# Reading a nanobody interface with a DUF3168 domain-containing protein

The target is a DUF3168 domain-containing protein: MATKSPQQQIYDAVFSASLNLGFDTYDYLPADSADYPFVFVGEQMNSDRRTKRFLYGEVHQTVHVYAIQRNGEQPQGTNRAAFMGMIDELKVEMRKIKRTDNFKIIEQGINDQILLDTSTSTALLHGVVEVHFLFH

The starting nanobody, numbered sequentially along its chain: EVQLVESGGGVVQPGGSLRLSCAASGFTIGTNNMYWYRQAAGIERELIAAIFKDGSIHYVDSVKGRFTISRDNSENTMYLQMNSLRAEDTGLYYCATKNREGKYPDDTYWGQGTLVTVSS

Co-folded model of the target and the binder:
Amino acid sequence: MATKSPQQQIYDAVFSASLNLGFDTYDYLPADSADYPFVFVGEQMNSDRRTKRFLYGEVHQTVHVYAIQRNGEQPQGTNRAAFMGMIDELKVEMRKIKRTDNFKIIEQGINDQILLDTSTSTALLHGVVEVHFLFH
Amino acid sequence: EVQLVESGGGVVQPGGSLRLSCAASGFTIGTNNMYWYRQAAGIERELIAAIFKDGSIHYVDSVKGRFTISRDNSENTMYLQMNSLRAEDTGLYYCATKNREGKYPDDTYWGQGTLVTVSS
Repeated sequence: MATKSPQQQIYDAVFSASLNLGFDTYDYLPADSADYPFVFVGEQMNSDRRTKRFLYGEVHQTVHVYAIQRNGEQPQGTNRAAFMGMIDELKVEMRKIKRTDNFKIIEQGINDQILLDTSTSTALLHGVVEVHFLFH
Repeated sequence: EVQLVESGGGVVQPGGSLRLSCAASGFTIGTNNMYWYRQAAGIERELIAAIFKDGSIHYVDSVKGRFTISRDNSENTMYLQMNSLRAEDTGLYYCATKNREGKYPDDTYWGQGTLVTVSS
């Protein structure tokens, strides 16, 4: 079996980190029937270099978090503090990623923002977390 | 009330097989994402397999090709077929699901666990 790319190994590590926190986690944006909240491990921006002895490079991994915004019509929705908590847990777990099967991993920084997503009939909190990893 | 009860653990030699069951009550497994986790001594609980309500399946690399997750909606039971067992598969195996009507993060339901020991 061929060895997975460093990019795929990092993707899988992030996916597993989210699942280990107990979050519903998808590698695709799920259908409208999906339960909230959930995590979507999304796009990567990649570059790598190969020397005679090493493959190394960097990966920018985007992770999306979605929750129904608490309001008068959705009192069981997620308030902003609880939503920030989910994002904070993800950031902590992603910082713990120090290796994959074949690569050492150095986390270089994490950026996040929270958006109100009105693209559906139900108002959503939408977190976008971007994490920068080096591998070697 | 939501309950998950694991069974099927035991002692087995390396290379052997076990089939774990997770009997669910208080909800329908076919409409929920379902998970298997394991916990070895001194290590935090780790995900090993998931079956999503849409039928898609996820395995971690360490078990891919050796373990098979499945469910039987008529029995409201999820299974984990474990083949080619290794010493590192030793641990307490849990099934889990989320309570979709509760508050994050206190709403994950866990079974009690079933012990798998792989020893020569």

Nothing here is measured in a lab: structures and outcomes alike are computed predictions.

## The binder's loops along target residues 19 to 35

Round 1 tries Tyr35Ile in the binder's CDR1, where the tyrosine rests against target Leu19 and hydrogen-bonds to target Asp24. After this substitution, does predicted binding go down?

Yes, it goes down, and the starting design remains the parent sequence, the best so far. The variant cannot be placed reliably, but isoleucine has no polar group to offer Asp24, which may matter.

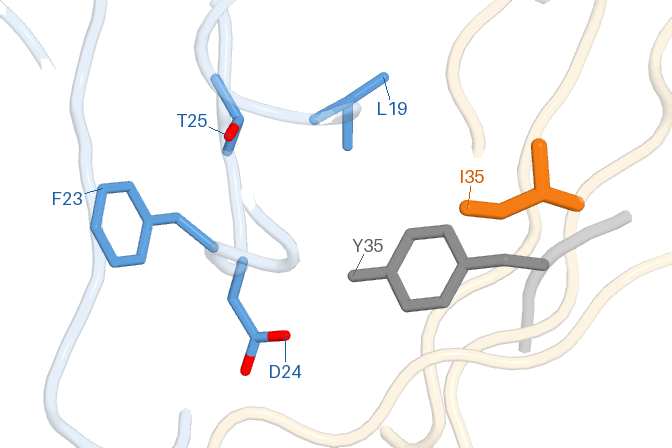
Tyr35Ile near target Leu19 and Asp24, with the old side chain gray, the new one orange and target residues blue. Each close-up shows one of several predicted models, with close polar atoms joined by dashes; the text follows the consensus of the predictions, so the two can differ.

Asn33Arg/Lys98Ser replaces two hydrogen-bonding residues: binder Asn33 reaches target Tyr26, and binder Lys98, in CDR3, reaches the backbone of target Gly22. Which better describes the variant, a stronger predicted binder than the parent sequence or a weaker one?

A weaker one, so it is dropped. With no dependable pose and two substitutions at once, neither can be singled out.

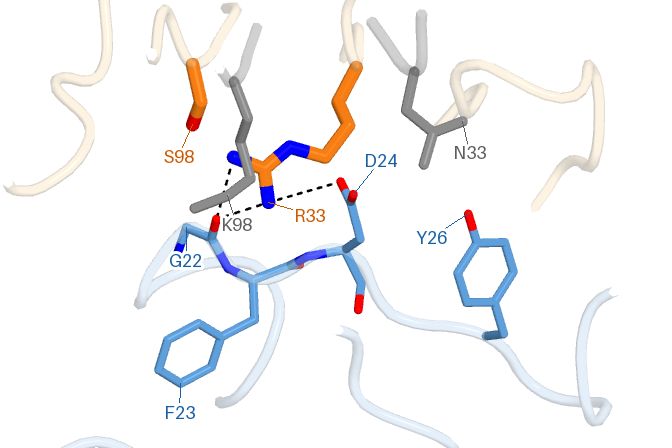
Asn33Arg/Lys98Ser near target Gly22 and Tyr26.

Lys98Arg changes only the lysine bonded to the backbone of target Gly22. Does it reduce the binder's modelled hold?

No, the hold is about the same, and the parent sequence stays. The new contacts are uncertain, though arginine plausibly serves as another long, positive hydrogen-bond donor.

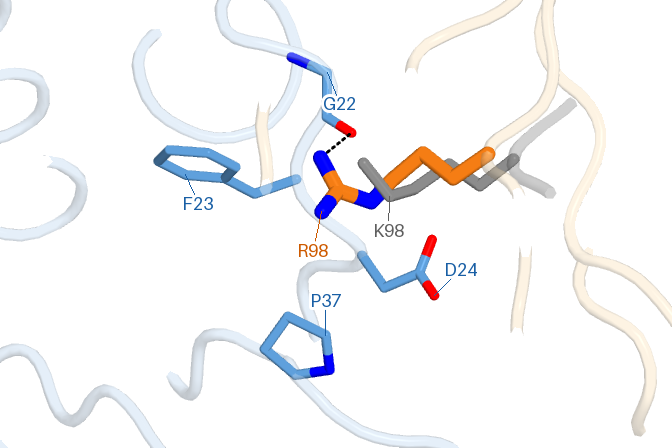
Lys98Arg beside target Gly22, Phe23 and Asp24.

Binder Arg100, in CDR3, lies against target Asp35 and forms a salt bridge with it. Does predicted binding fall after Arg100Pro?

Yes, it falls, and arginine is kept. No trustworthy pose emerges, but proline cannot form a salt bridge and restricts the backbone, and either could hurt.

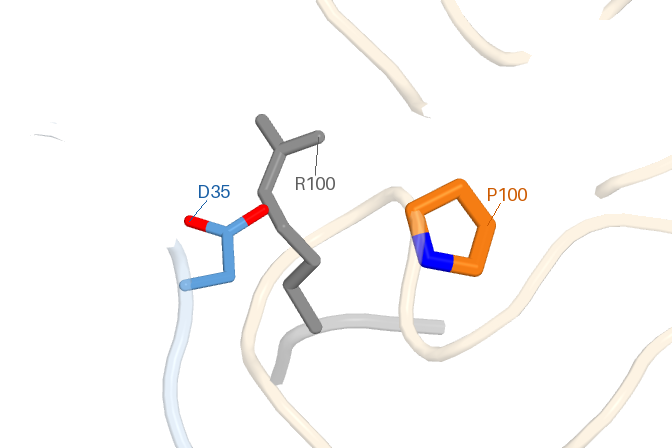
Arg100Pro near target Asp35, with the variant laid onto the earlier design's pose.

Tyr35Phe/Lys98Pro alters both the tyrosine touching target Leu19 and Asp24 and the lysine bonded to target Gly22. Is this variant expected to bind more strongly than the parent sequence, or more weakly?

More weakly, and it is set aside. Its placement is unresolved. Both new side chains lack a hydrogen-bond donor, and proline may also distort CDR3, but these effects cannot be separated.

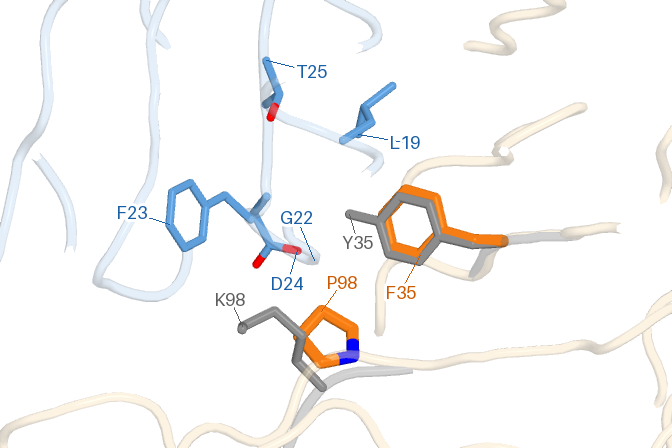
Tyr35Phe/Lys98Pro laid onto the earlier design's pose, near target Leu19, Gly22 and Asp24.

Tyr35Asn puts a small amide in place of the ring that meets target Leu19 and Asp24. Does it loosen the predicted hold?

No, the hold is roughly unaffected, and the parent sequence keeps its tyrosine. Since isoleucine fares worse here, polarity may count for more than bulk beside Asp24, although there is no reliable pose to confirm it.

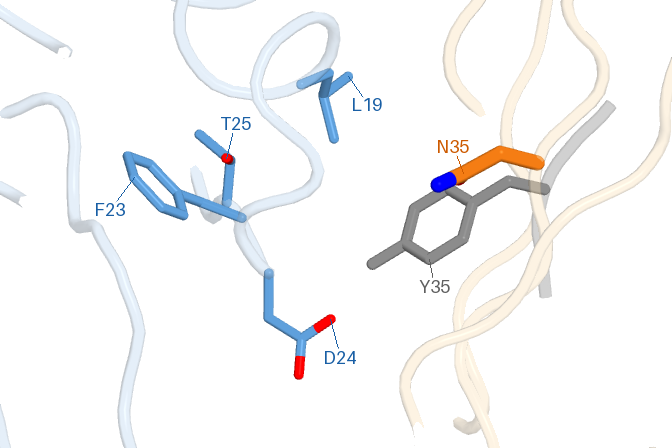
Tyr35Asn beside target Leu19 and Asp24.

Asn33Asp/Phe52Leu changes two binder residues that meet target Tyr26: Asn33 through a hydrogen bond, and Phe52, in CDR2, through packing. Which is predicted, a stronger binder or a weaker one?

A weaker one, so the pair is not kept. The contacts cannot be read with confidence. A new negative charge near target Asp24 could be unfavorable, but this round does not isolate it.

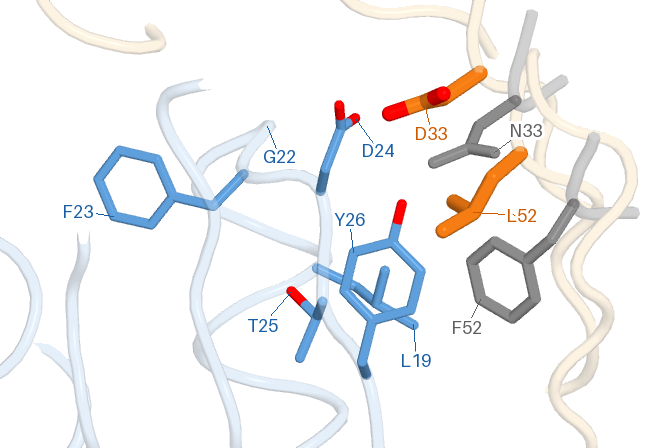
Asn33Asp/Phe52Leu near target Asp24 and Tyr26.

## CDR3, CDR2 and the target's helices

Binder Tyr104, in CDR3, hydrogen-bonds to Glu89 on a target helix. After Tyr104Ser, does predicted binding go down?

No, it goes up instead, and this variant becomes the parent sequence. Ser104 makes no lasting contact with the target, so its contacts do not explain the gain. Perhaps a smaller side chain lets the loop settle more easily.

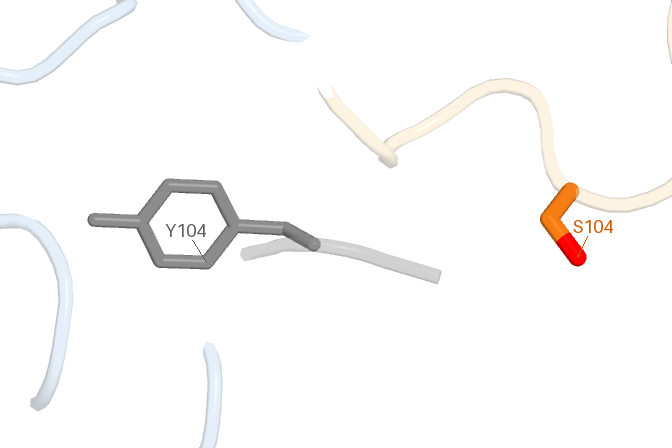
Tyr104Ser, with the old binder laid onto the new pose and no target residue close enough to draw.

Phe52Leu/Lys103Val replaces the ring lying against target Tyr26 and a CDR3 lysine that has no consistent partner. Is the result a stronger or a weaker predicted binder than the parent sequence?

A stronger one, and both substitutions carry forward. Binder Leu52 touches target Asp24 and Tyr26, while Val103 nestles among target Pro37, Thr78, Ala82 and Met86. That largely nonpolar patch probably suits valine better than a charged lysine, though the credit belongs to the pair.

The pose also shifts. Binder Tyr37 gains a hydrogen bond to target Asn20, binder Leu47 meets target Ser16, and binder Lys53 forms a salt bridge with target Asp24. Hydrogen bonds from binder Asn33, Lys53 and Asp54 to target Tyr26, the Ser33 backbone and Tyr28, respectively, are lost.

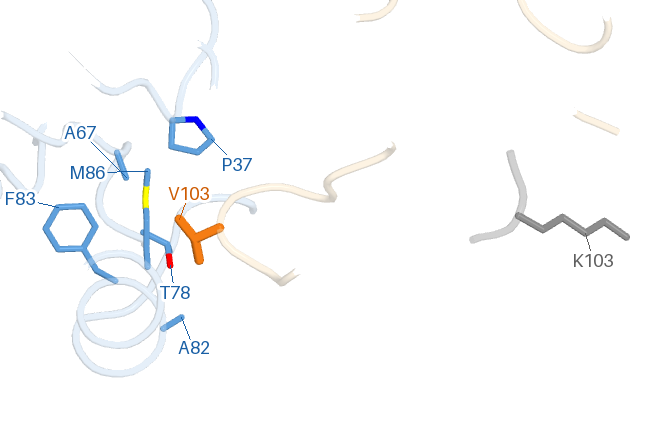
Lys103Val among target Pro37, Thr78, Ala82 and Met86, with the old binder laid onto the new pose.

Binder His58, in CDR2, leans on target Phe15 and Leu19 and hydrogen-bonds to target Ser16. Does His58Phe reduce the modelled hold?

No, the hold is much the same, and histidine stays. Phe58 lies along target Asp12, Phe15, Ser16 and Leu19, while binder Leu52 loses touch with target Asp24. Broader packing on the helix may offset the missing hydrogen bond.

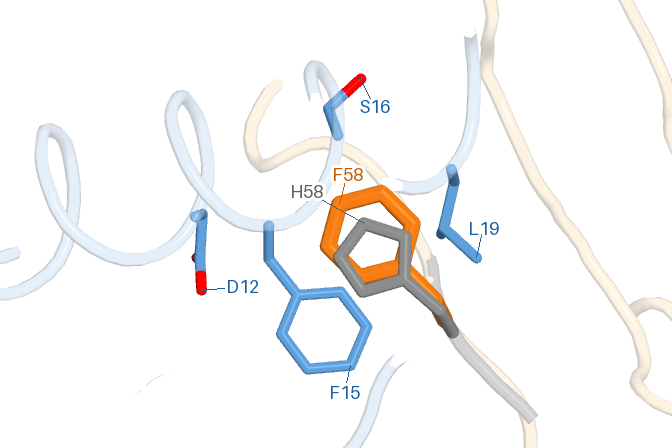
His58Phe against target Asp12, Phe15, Ser16 and Leu19.

## The binder residues facing target Asp24

In the current pose, binder Asn33 hydrogen-bonds to target Asp24. Does predicted binding drop after Asn33Asp alone?

Yes, it drops sharply, and asparagine is retained. The variant has no convincing pose. Aspartate is nearly the same shape, but it replaces a hydrogen-bond donor with a negative charge, which would likely repel Asp24.

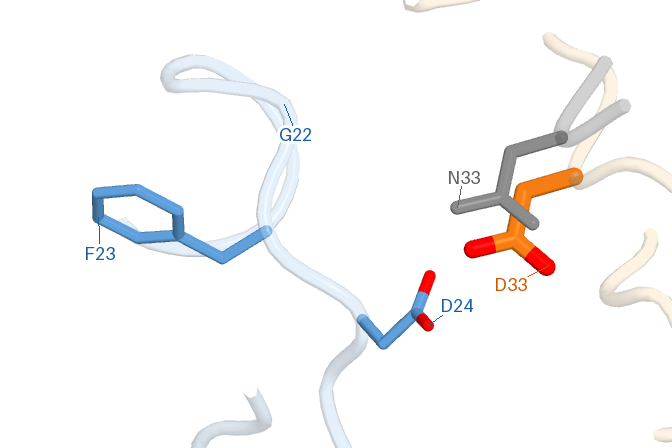
Asn33Asp near target Gly22, Phe23 and Asp24.

Asn33Phe/Lys53Asn changes that same asparagine along with the CDR2 lysine that forms a salt bridge to target Asp24. Which better describes the prediction, stronger binding or weaker?

Far weaker, so the parent sequence stands. The new contacts are unknown. Phenylalanine cannot replace the hydrogen bond, nor asparagine the charge, so Asp24 may be left poorly partnered, though each substitution's share is unclear.

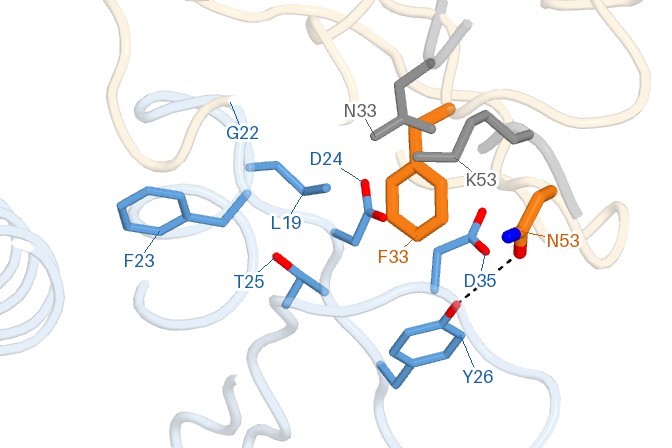
Asn33Phe/Lys53Asn near target Asp24, Tyr26 and Asp35.

## CDR3 between target Gly22 and Met86

Binder Asp106, in CDR3, only grazes target Leu21 and Gly22. Does Asp106Gly weaken the predicted hold?

No, the hold becomes firmer, and Gly106 joins the parent sequence. Glycine has no persistent target contact, so the cause is not evident. Removing a charge at the edge of the interface or freeing the loop's backbone might help.

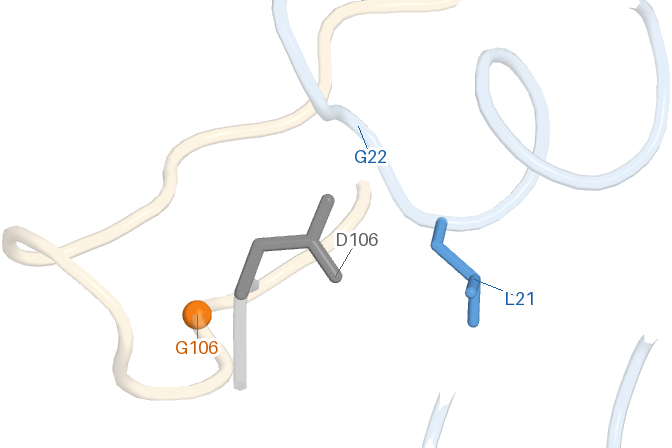
Asp106Gly beside target Leu21 and Gly22.

Binder Arg100 now hydrogen-bonds to the backbone of target Leu21, lies across target Gly22 and Phe23, and forms a salt bridge with target Glu89. After Arg100Gln, does computed binding go down?

Yes, by a large margin, and arginine stays. The variant cannot be positioned with confidence. Glutamine is shorter and neutral, so it probably cannot link the target's loop to Glu89 as arginine does.

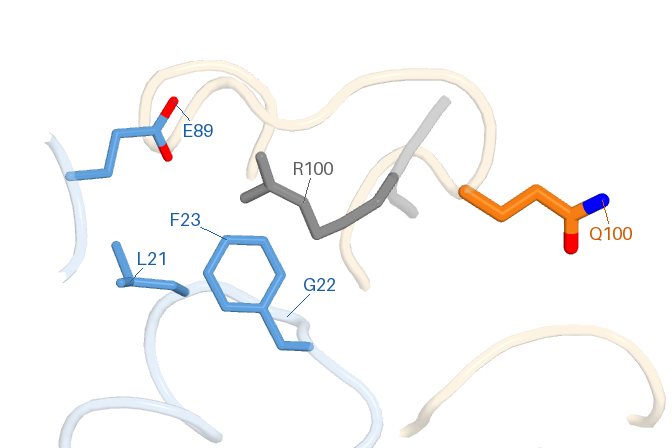
Arg100Gln near target Leu21, Gly22, Phe23 and Glu89.

Arg100Lys/Val103Ile changes that arginine together with the valine seated among target Pro37, Thr78, Ala82, Phe83 and Met86. Should we expect a stronger binder than the parent sequence, or a weaker one?

A much weaker one is predicted, and neither substitution is kept. Ile103 touches the same residues as valine, whereas Lys100 only brushes target Gly22, Asp24 and Pro37, with no bridge to Glu89. Binder Tyr35 also loses its packing against target Leu19, and binder Lys64 approaches the like-charged target Lys4. The contacts suggest that positive charge alone cannot replace arginine, though the larger isoleucine may contribute.

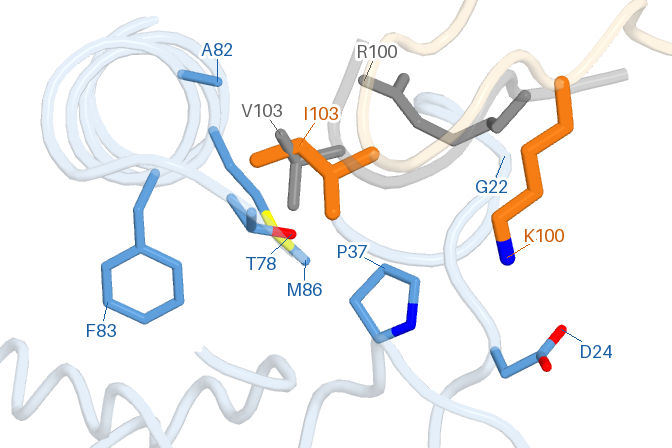
Arg100Lys/Val103Ile near target Gly22, Asp24, Pro37, Ala82 and Met86.

Lys98Glu/Val103Trp alters the same valine and binder Lys98, which now rests on target Asn20 and Gly22 and hydrogen-bonds to the Asn20 backbone. Does the pair reduce the modelled hold?

Yes, the hold is greatly reduced, and the parent sequence is unchanged. No reliable pose is available. Glutamate cannot donate lysine's hydrogen bond, and tryptophan may be too bulky for valine's site, so either or both could be responsible.

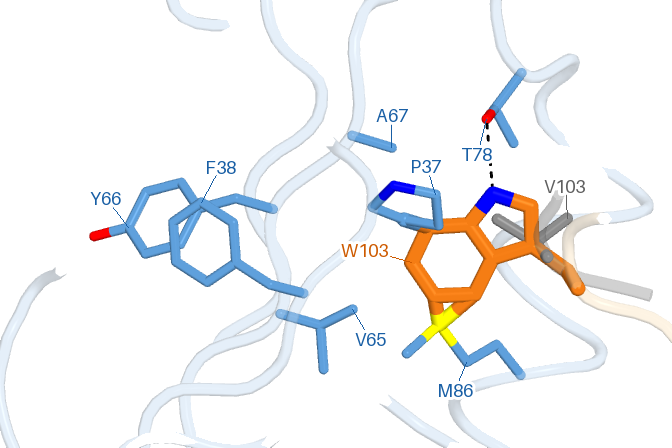
Val103Trp among target Pro37, Phe38, Ala67, Thr78 and Met86.

## The whole interface

The best design carries Phe52Leu/Lys103Val/Tyr104Ser/Asp106Gly. It is predicted to bind far better than the start, with a confidently modelled interface.

Its sequence is: EVQLVESGGGVVQPGGSLRLSCAASGFTIGTNNMYWYRQAAGIERELIAAILKDGSIHYVDSVKGRFTISRDNSENTMYLQMNSLRAEDTGLYYCATKNREGVSPGDTYWGQGTLVTVSS

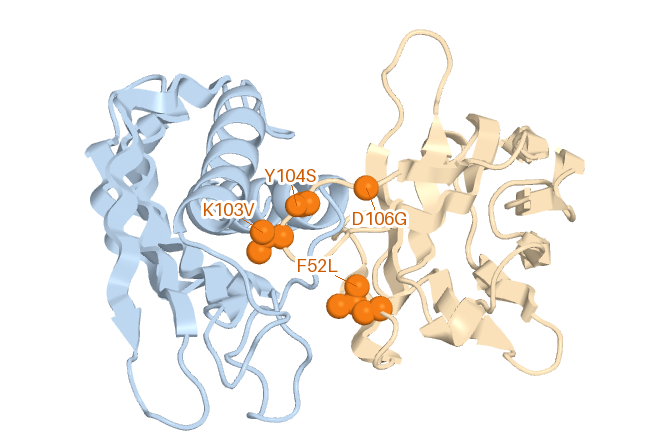
The final complex, with the target pale blue, the binder pale orange and side chains that differ from the start as orange spheres.

The predictions favor a binder that meets this target's acidic residues with hydrogen-bond donors and positive charge: Asn33 and Lys53 at target Asp24, and Arg100 spanning target Leu21 to Phe23 and Glu89. Binder Lys98 adds a long donor that reaches the backbone of target Asn20.

They also favor compact nonpolar side chains at binder positions 103 and 52, adopted together, with valine in the patch around target Pro37 and Met86 and leucine against target Tyr26. Binder Tyr35, Leu47 and His58 cover target Leu19, and phenylalanine serves about as well at position 58. At binder positions 104 and 106, small residues are preferred even without steady contacts.

The clearest things to avoid, by these predictions, are a negative charge at binder position 33 and the loss of arginine at 100. Tryptophan at 103, glutamate at 98, phenylalanine at 33 and asparagine at 53 are also suspect, though each is seen only as part of a pair.